Q: What is the target?

A: A putative short-chain dehydrogenase reductase family protein from Sordariomycetes fungi, possibly just one domain of it.

Q: What are the starting sequences, and where is the site?

A: The target: MKKLVGMDITGYAFVTGGGSGIGRACCVAFAKEGARGLVVADINLGNAQETAALAKSAAAHPDFRAEAIQVDVSVEESVKSAVAHAVQYLGRIDYAVHSAGIPGGTFDPIAEASFVDFKHLMDVNVHGTFLVTSHVSAAMTTQELKQASATDPARGATRGAIVNMSSVSSYMAVPKMVQYTTCKHAIVGITKTAGE

The binder, a nanobody: QVQLQESGGGLVQSGGSLRLSCAASRNILSFYEMGWYRQAPGNQRELVASIPSFGLALYVDSVKGRFTISRDIAENTVYLQMNSLNPEDTAVYYCKGDLYKRFREVEYWGKGTQVTVSS

In silico complex, binder last:
Amino acid sequence: MKKLVGMDITGYAFVTGGGSGIGRACCVAFAKEGARGLVVADINLGNAQETAALAKSAAAHPDFRAEAIQVDVSVEESVKSAVAHAVQYLGRIDYAVHSAGIPGGTFDPIAEASFVDFKHLMDVNVHGTFLVTSHVSAAMTTQELKQASATDPARGATRGAIVNMSSVSSYMAVPKMVQYTTCKHAIVGITKTAGE
Amino acid sequence: QVQLQESGGGLVQSGGSLRLSCAASRNILSFYEMGWYRQAPGNQRELVASIPSFGLALYVDSVKGRFTISRDIAENTVYLQMNSLNPEDTAVYYCKGDLYKRFREVEYWGKGTQVTVSS
């Protein structure tokens, strides 16, 4: 897993998709790098709880705290509630990593693709990214400014940062991956537009 | 049908080593994450180590530096190398694989292999 470039890890993190994979690795890295608090959000609460325990074991900050919550990123009320809970538990969100998503799998030709499966993929990967980005951004705009680096003040101050994780398959253009490729290109566009 | 089969467990003296294997009935890269879990008597099953299809392996604190998870893609097998074993490592060890079927998360578990570390 890659460290967040250009930022000191000194505050509070909110991670969707944190129950496994890159999201889980990000949660542990935040803890190792000195984060003061973490909310691990995932559709699978048990997996999120495992990650919270891993982060607590790895934490460098003596007052580190972590909590797991369930979120379905395809459901706006679920996202709204998860972000509100994270702000209540942490006091603020300084770093948000959106890692929830359905990766590419077995690929069928577009003529054989189920519209139901395509809609489900869009609901999670595209609508979910928008919902998480939108609600986290709204929460961040009301927070007090914070220095981006404790050791390099020239990097300025920030209300927070949002990172969307890209899949290694985002550049593959094969017929069987049309559904997945479409979602990944949309996610990249949303991330750039939200720009923090 | 996806099947995971563990092997390599057994009885070993404290300080010893074992290598667990988890053979999969399909390409192990099709699992977005694979991992080893353990369950000691009277305890809940707990994560020991995990490895995503892309990215770095993760370990719980109690096994860091002693255990290594790895995979052999050609053999469709995930391994857990366990060194410097102590009696607290005694448990049934399970292999887990996570994948997507029709864009839904599905998890598969092996049946487990017993590891017993004598003092």

The site spans several target helices and nearby loops. Numbering is sequential along each chain, with no antibody scheme. All structures and binding effects here come from computer modelling of the interface, not from measurement.

Q: The starting nanobody has no reliable pose, so its contacts are unknown. Is it predicted to bind better with L58I, in CDR2?

A: No, about the same. Placement stays uncertain with this similar hydrophobic side chain, and the starting design remains the parent sequence.

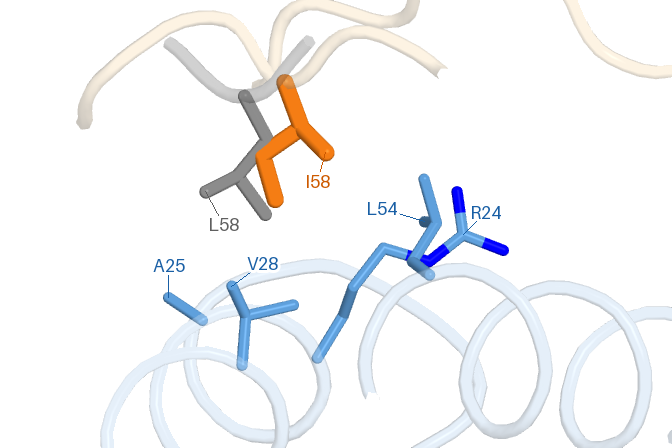
L58I near target Arg24, Val28 and Leu54, with the old side chain gray, the new one orange and target residues blue. These views use one predicted model apiece and draw its polar contacts as dashes; only those that persist from model to model count as bonds in the text.

Q: What is the predicted verdict on F54L/L58D, both in CDR2: tighter, looser or the same?

A: Looser. One mutation removes a ring and the other adds a charge, but without a trustworthy pose neither can be singled out.

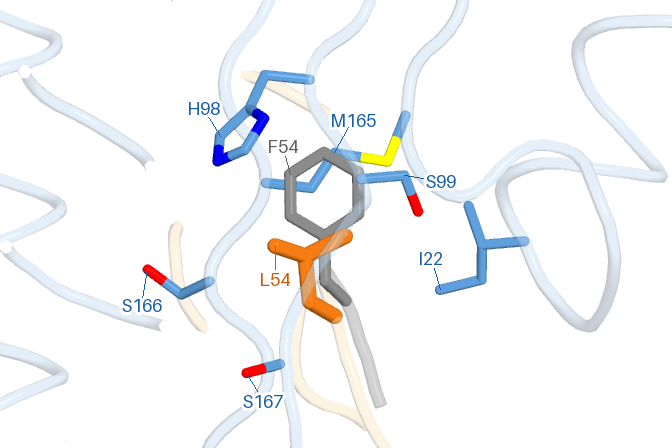
F54L near target Ile22, His98 and Met165, with the old binder laid onto the new pose.

Q: True or false: L56T/Y59H, also in CDR2, is expected to cost some binding.

A: False; predicted binding is retained. Neither new residue touches the target consistently, and the parent sequence stays.

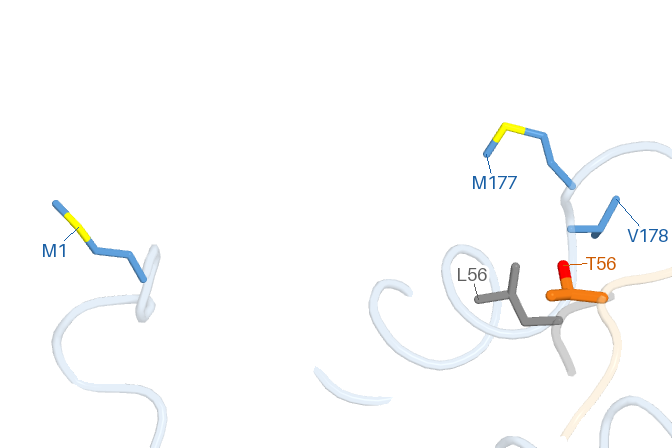
L56T with target Met1, Met177 and Val178.

Q: Does L58R/Y59S make the modelled association less stable?

A: Yes. A charge replaces leucine and an aromatic ring is lost, but the pose is too uncertain to say which matters.

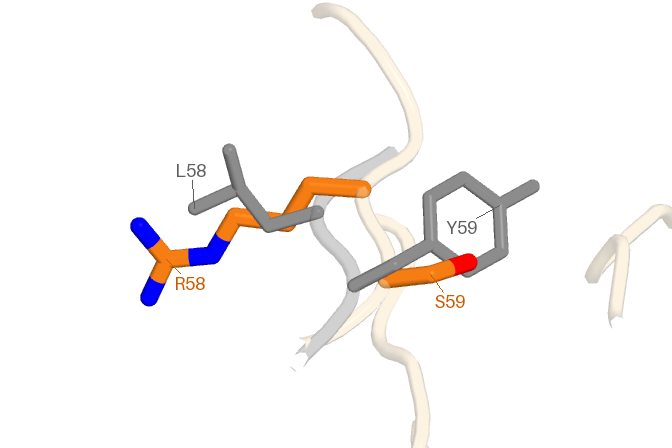
L58R/Y59S, with the old binder laid onto the new pose and no target residue close enough to draw.

Q: Is binding predicted to improve with E33Y, in CDR1?

A: No, it worsens. An acid becomes a bulky aromatic, and no dependable contacts emerge to explain the result.

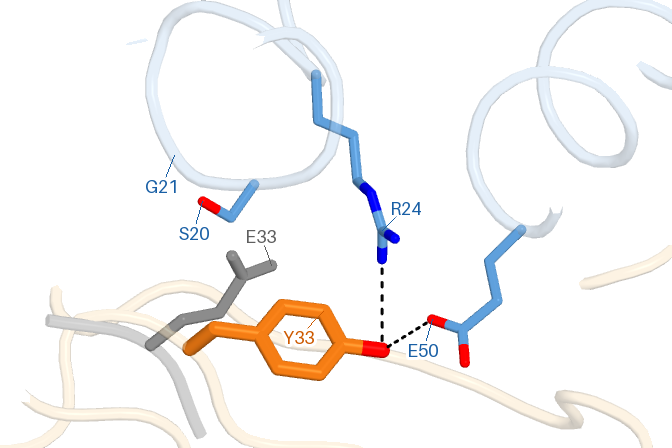
E33Y with target Gly21, Arg24 and Glu50.

Q: Is R104S, in CDR3, predicted to be tighter, looser or the same?

A: Looser. The long, positive side chain may be useful, though the binder's placement remains unresolved.

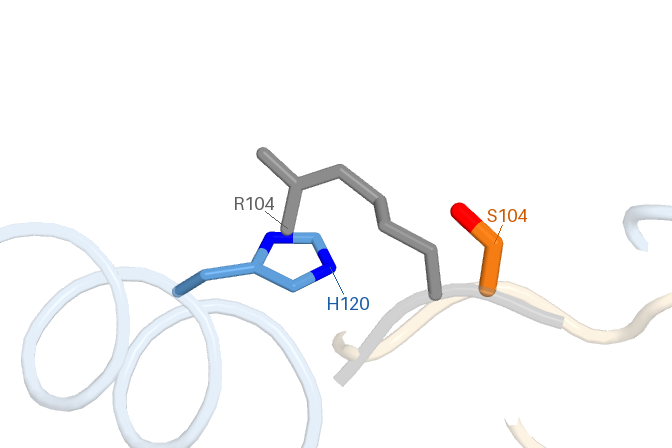
R104S with target His120.

Q: True or false: S50E, in CDR2, should lose binding in the model.

A: True, predicted binding drops. Glutamate adds length and charge, but there is no settled pose to show why that hurts.

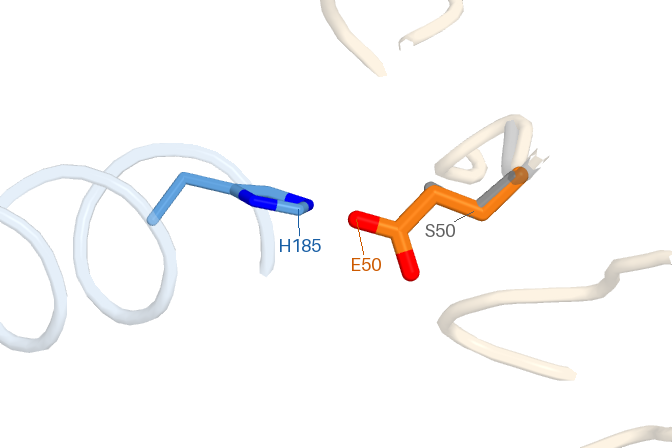
S50E near target His185, with the old binder laid onto the new pose.

Q: Does F103G, in CDR3, destabilize the predicted complex?

A: Yes. Glycine removes hydrophobic surface and loosens the backbone. Either could matter, as the pose is still unclear.

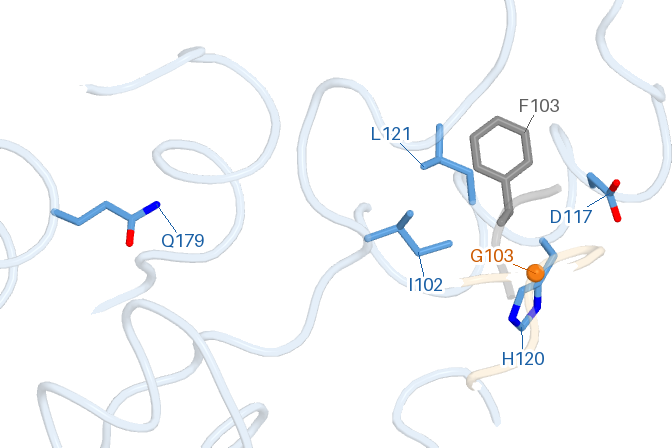
F103G with target Ile102, Asp117, His120 and Leu121.

Q: Does the model favor E33G, in CDR1?

A: No, predicted binding is worse, again without a reliable pose. Both large and tiny replacements fall short, suggesting that glutamate itself contributes.

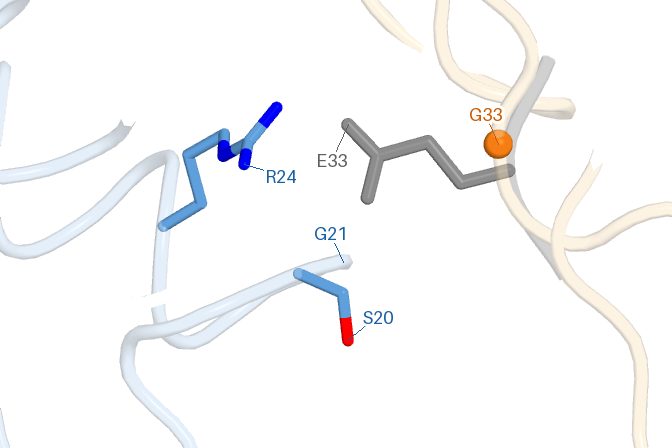
E33G with target Ser20, Gly21 and Arg24.

Q: What is the computed verdict on S30D, also in CDR1?

A: Tighter, and this variant becomes the parent sequence. Asp30 makes no consistent contact with the target, so the effect may be indirect, perhaps through loop shape or overall charge.

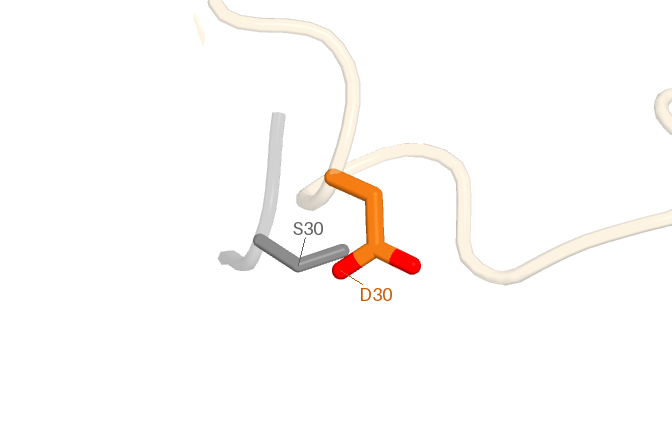
S30D, with no target residue close enough to draw.

Q: This parent has a pose in which Glu107, in CDR3, just grazes target Asn44. True or false: E107H is expected to cost binding.

A: True, and the predicted loss is large. The variant no longer docks reliably. So faint a contact does not explain that, though the negative charge may matter.

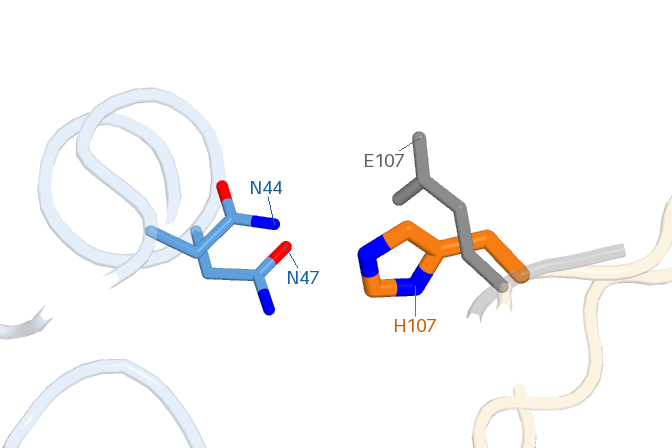
E107H with target Asn44 and Asn47.

Q: The binder's Leu58 rests against target Arg24, Val28 and Leu54. Does L58W make the modelled association less stable?

A: Yes, much less, and the pose becomes uncertain. Tryptophan is probably too bulky for this patch. A medium-sized hydrophobic preference would fit the earlier variants too: isoleucine is neutral, while aspartate and arginine fare worse, although each comes with a second mutation.

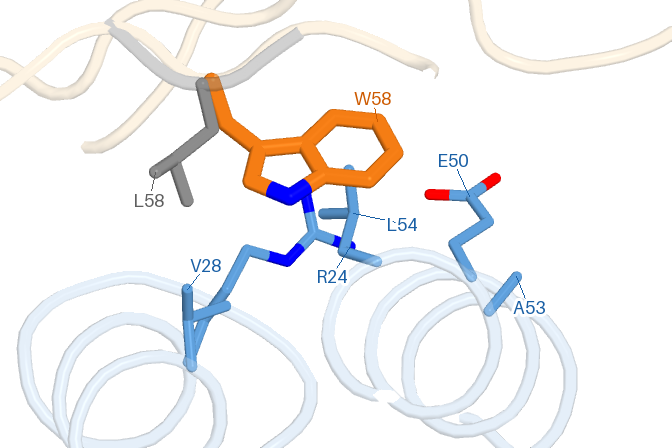
L58W near target Arg24, Val28 and Leu54, with the variant laid onto the earlier design's pose.

Q: Pro52, in CDR2, lies against target Gln179, while Lys101, in CDR3, has no regular partner. Is binding predicted to be better with P52M/K101R?

A: Yes, far better, and both mutations enter the parent sequence. The pose shifts, with Met52 packing against target Gly21 and Arg24, while Arg101 still has no steady contact. The binder's Leu56 now meets target Ala25, its Arg102 forms a salt bridge with target Asp117, and its Phe103 packs against target Leu121.

In exchange, the binder's Tyr32 leaves target Ser20, and hydrogen bonds from its Ser50 to target Arg24 and from its Phe54 backbone to target Gln179 disappear. Flexible methionine may fit the helix surface better than rigid proline, but neither mutation is tested alone.

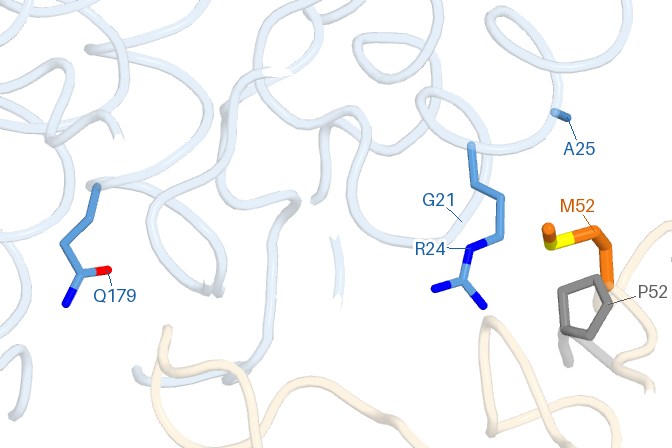
P52M with target Gly21, Arg24, Ala25 and Gln179.

Q: With Leu56 sitting on target Ala25, is L56V predicted to be tighter, looser or the same?

A: Looser. Val56 contacts target Tyr180 instead, and the binder's Tyr100 loses a hydrogen bond to the backbone of target Gly101. The shorter side chain may seat CDR2 differently in this pose. Threonine's neutral showing came with another mutation, in a parent with no defined pose. Leu56 stays.

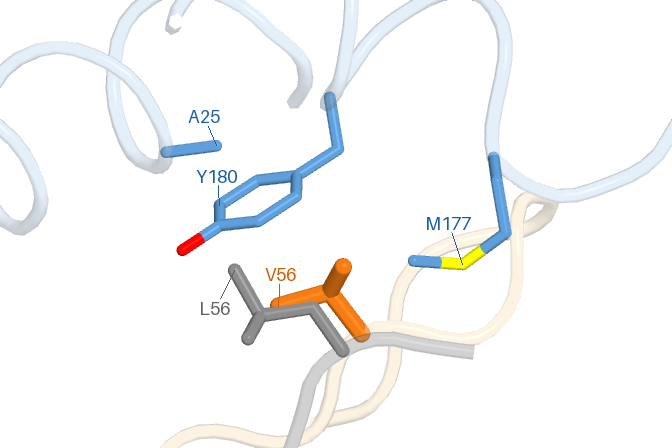
L56V with target Ala25, Met177 and Tyr180.

Q: In CDR3, Lys96 only brushes target Asn47. Phe103 packs against target Ile102, Asp117 and Leu121, with a backbone hydrogen bond to target His120. True or false: K96H/F103K is expected to cost binding.

A: True, the predicted loss is large, and no dependable pose remains. Replacing a ring with a charge on a partly hydrophobic patch is a plausible cause, consistent with F103G, but K96H may contribute too.

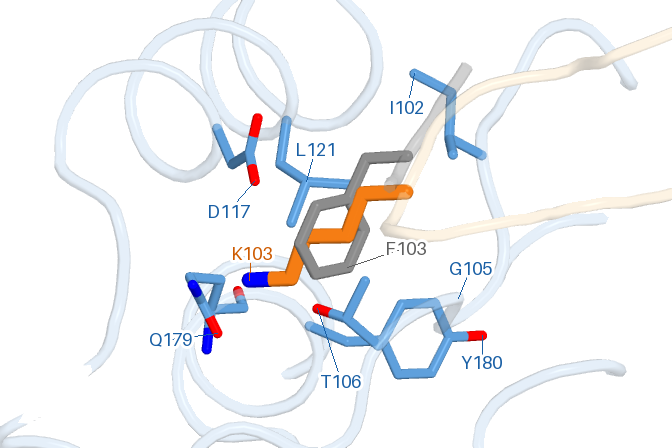
F103K near target Ile102, Asp117 and Leu121, with the variant laid onto the earlier design's pose.

Q: Phe54, in CDR2, makes only glancing contact with target Ala25. Does F54W make the modelled association less stable?

A: No, it becomes more stable, and the mutation is kept. Trp54 packs against target Ile22, Ala25 and Lys176. The larger ring probably covers surface that phenylalanine cannot reach. That seems to outweigh losing the binder's Leu56 contact with target Ala25 and its Phe103 backbone bond to target His120.

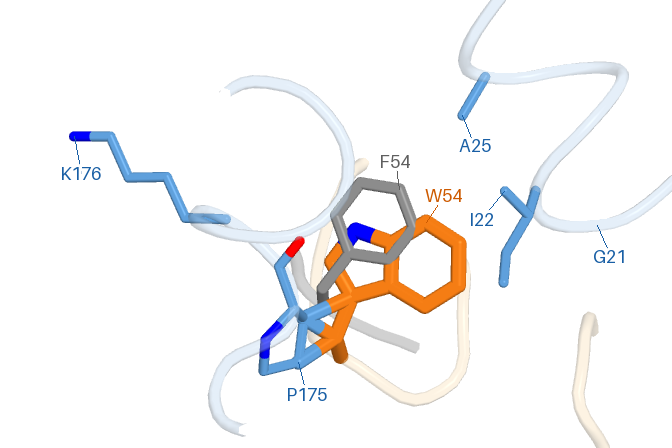
F54W with target Ile22, Ala25 and Lys176.

Q: Which design is best overall?

A: The one carrying S30D/P52M/F54W/K101R. It is predicted to bind far better than the start, with moderate confidence in its interface.

Its sequence: QVQLQESGGGLVQSGGSLRLSCAASRNILDFYEMGWYRQAPGNQRELVASIMSWGLALYVDSVKGRFTISRDIAENTVYLQMNSLNPEDTAVYYCKGDLYRRFREVEYWGKGTQVTVSS

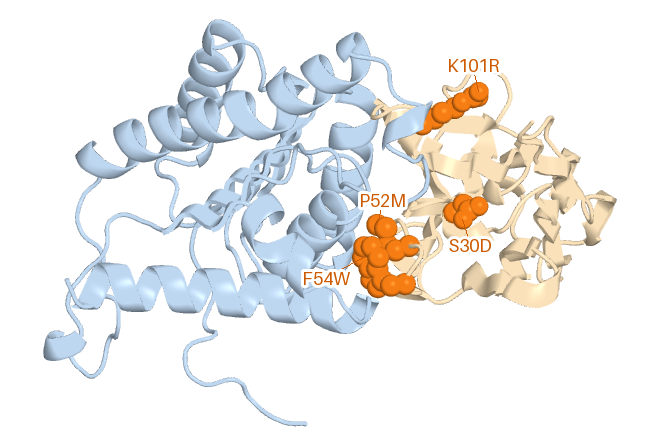
The final complex, with the target pale blue, the binder pale orange and side chains that differ from the start as orange spheres.

Q: What does this target want from a binder?

A: The predictions favor hydrophobic CDR2 side chains sized to the surface around target Gly21 to Val28: flexible Met52 against Gly21 and Arg24, broad Trp54 against Ile22, Ala25 and Lys176, and medium-sized Leu58 against Arg24, Val28 and Leu54. In CDR3, they favor aromatic Tyr100 on target Ile102 and Pro103, and Phe103 on target Ile102, Ala113, Asp117 and Leu121.

Complementary charges accompany this packing. The binder's Glu33 forms a salt bridge with target Arg24 and a hydrogen bond to the target's Gly21 backbone, while its Arg104 pairs with target Asp117 and lies against target His120. Those contacts may explain why replacing either fares worse. Framework residues, untested by mutation, extend the interface: Tyr37 and Leu47 meet target Glu50, and Asp61 and Lys64 meet target Ser57.

The predictions also favor keeping the binder's Asp30 and Glu107, for reasons the contacts leave open. They argue against removing the charges at binder positions 33 and 104 or the ring at 103, and against glutamate at 50, valine at 56 or tryptophan at 58.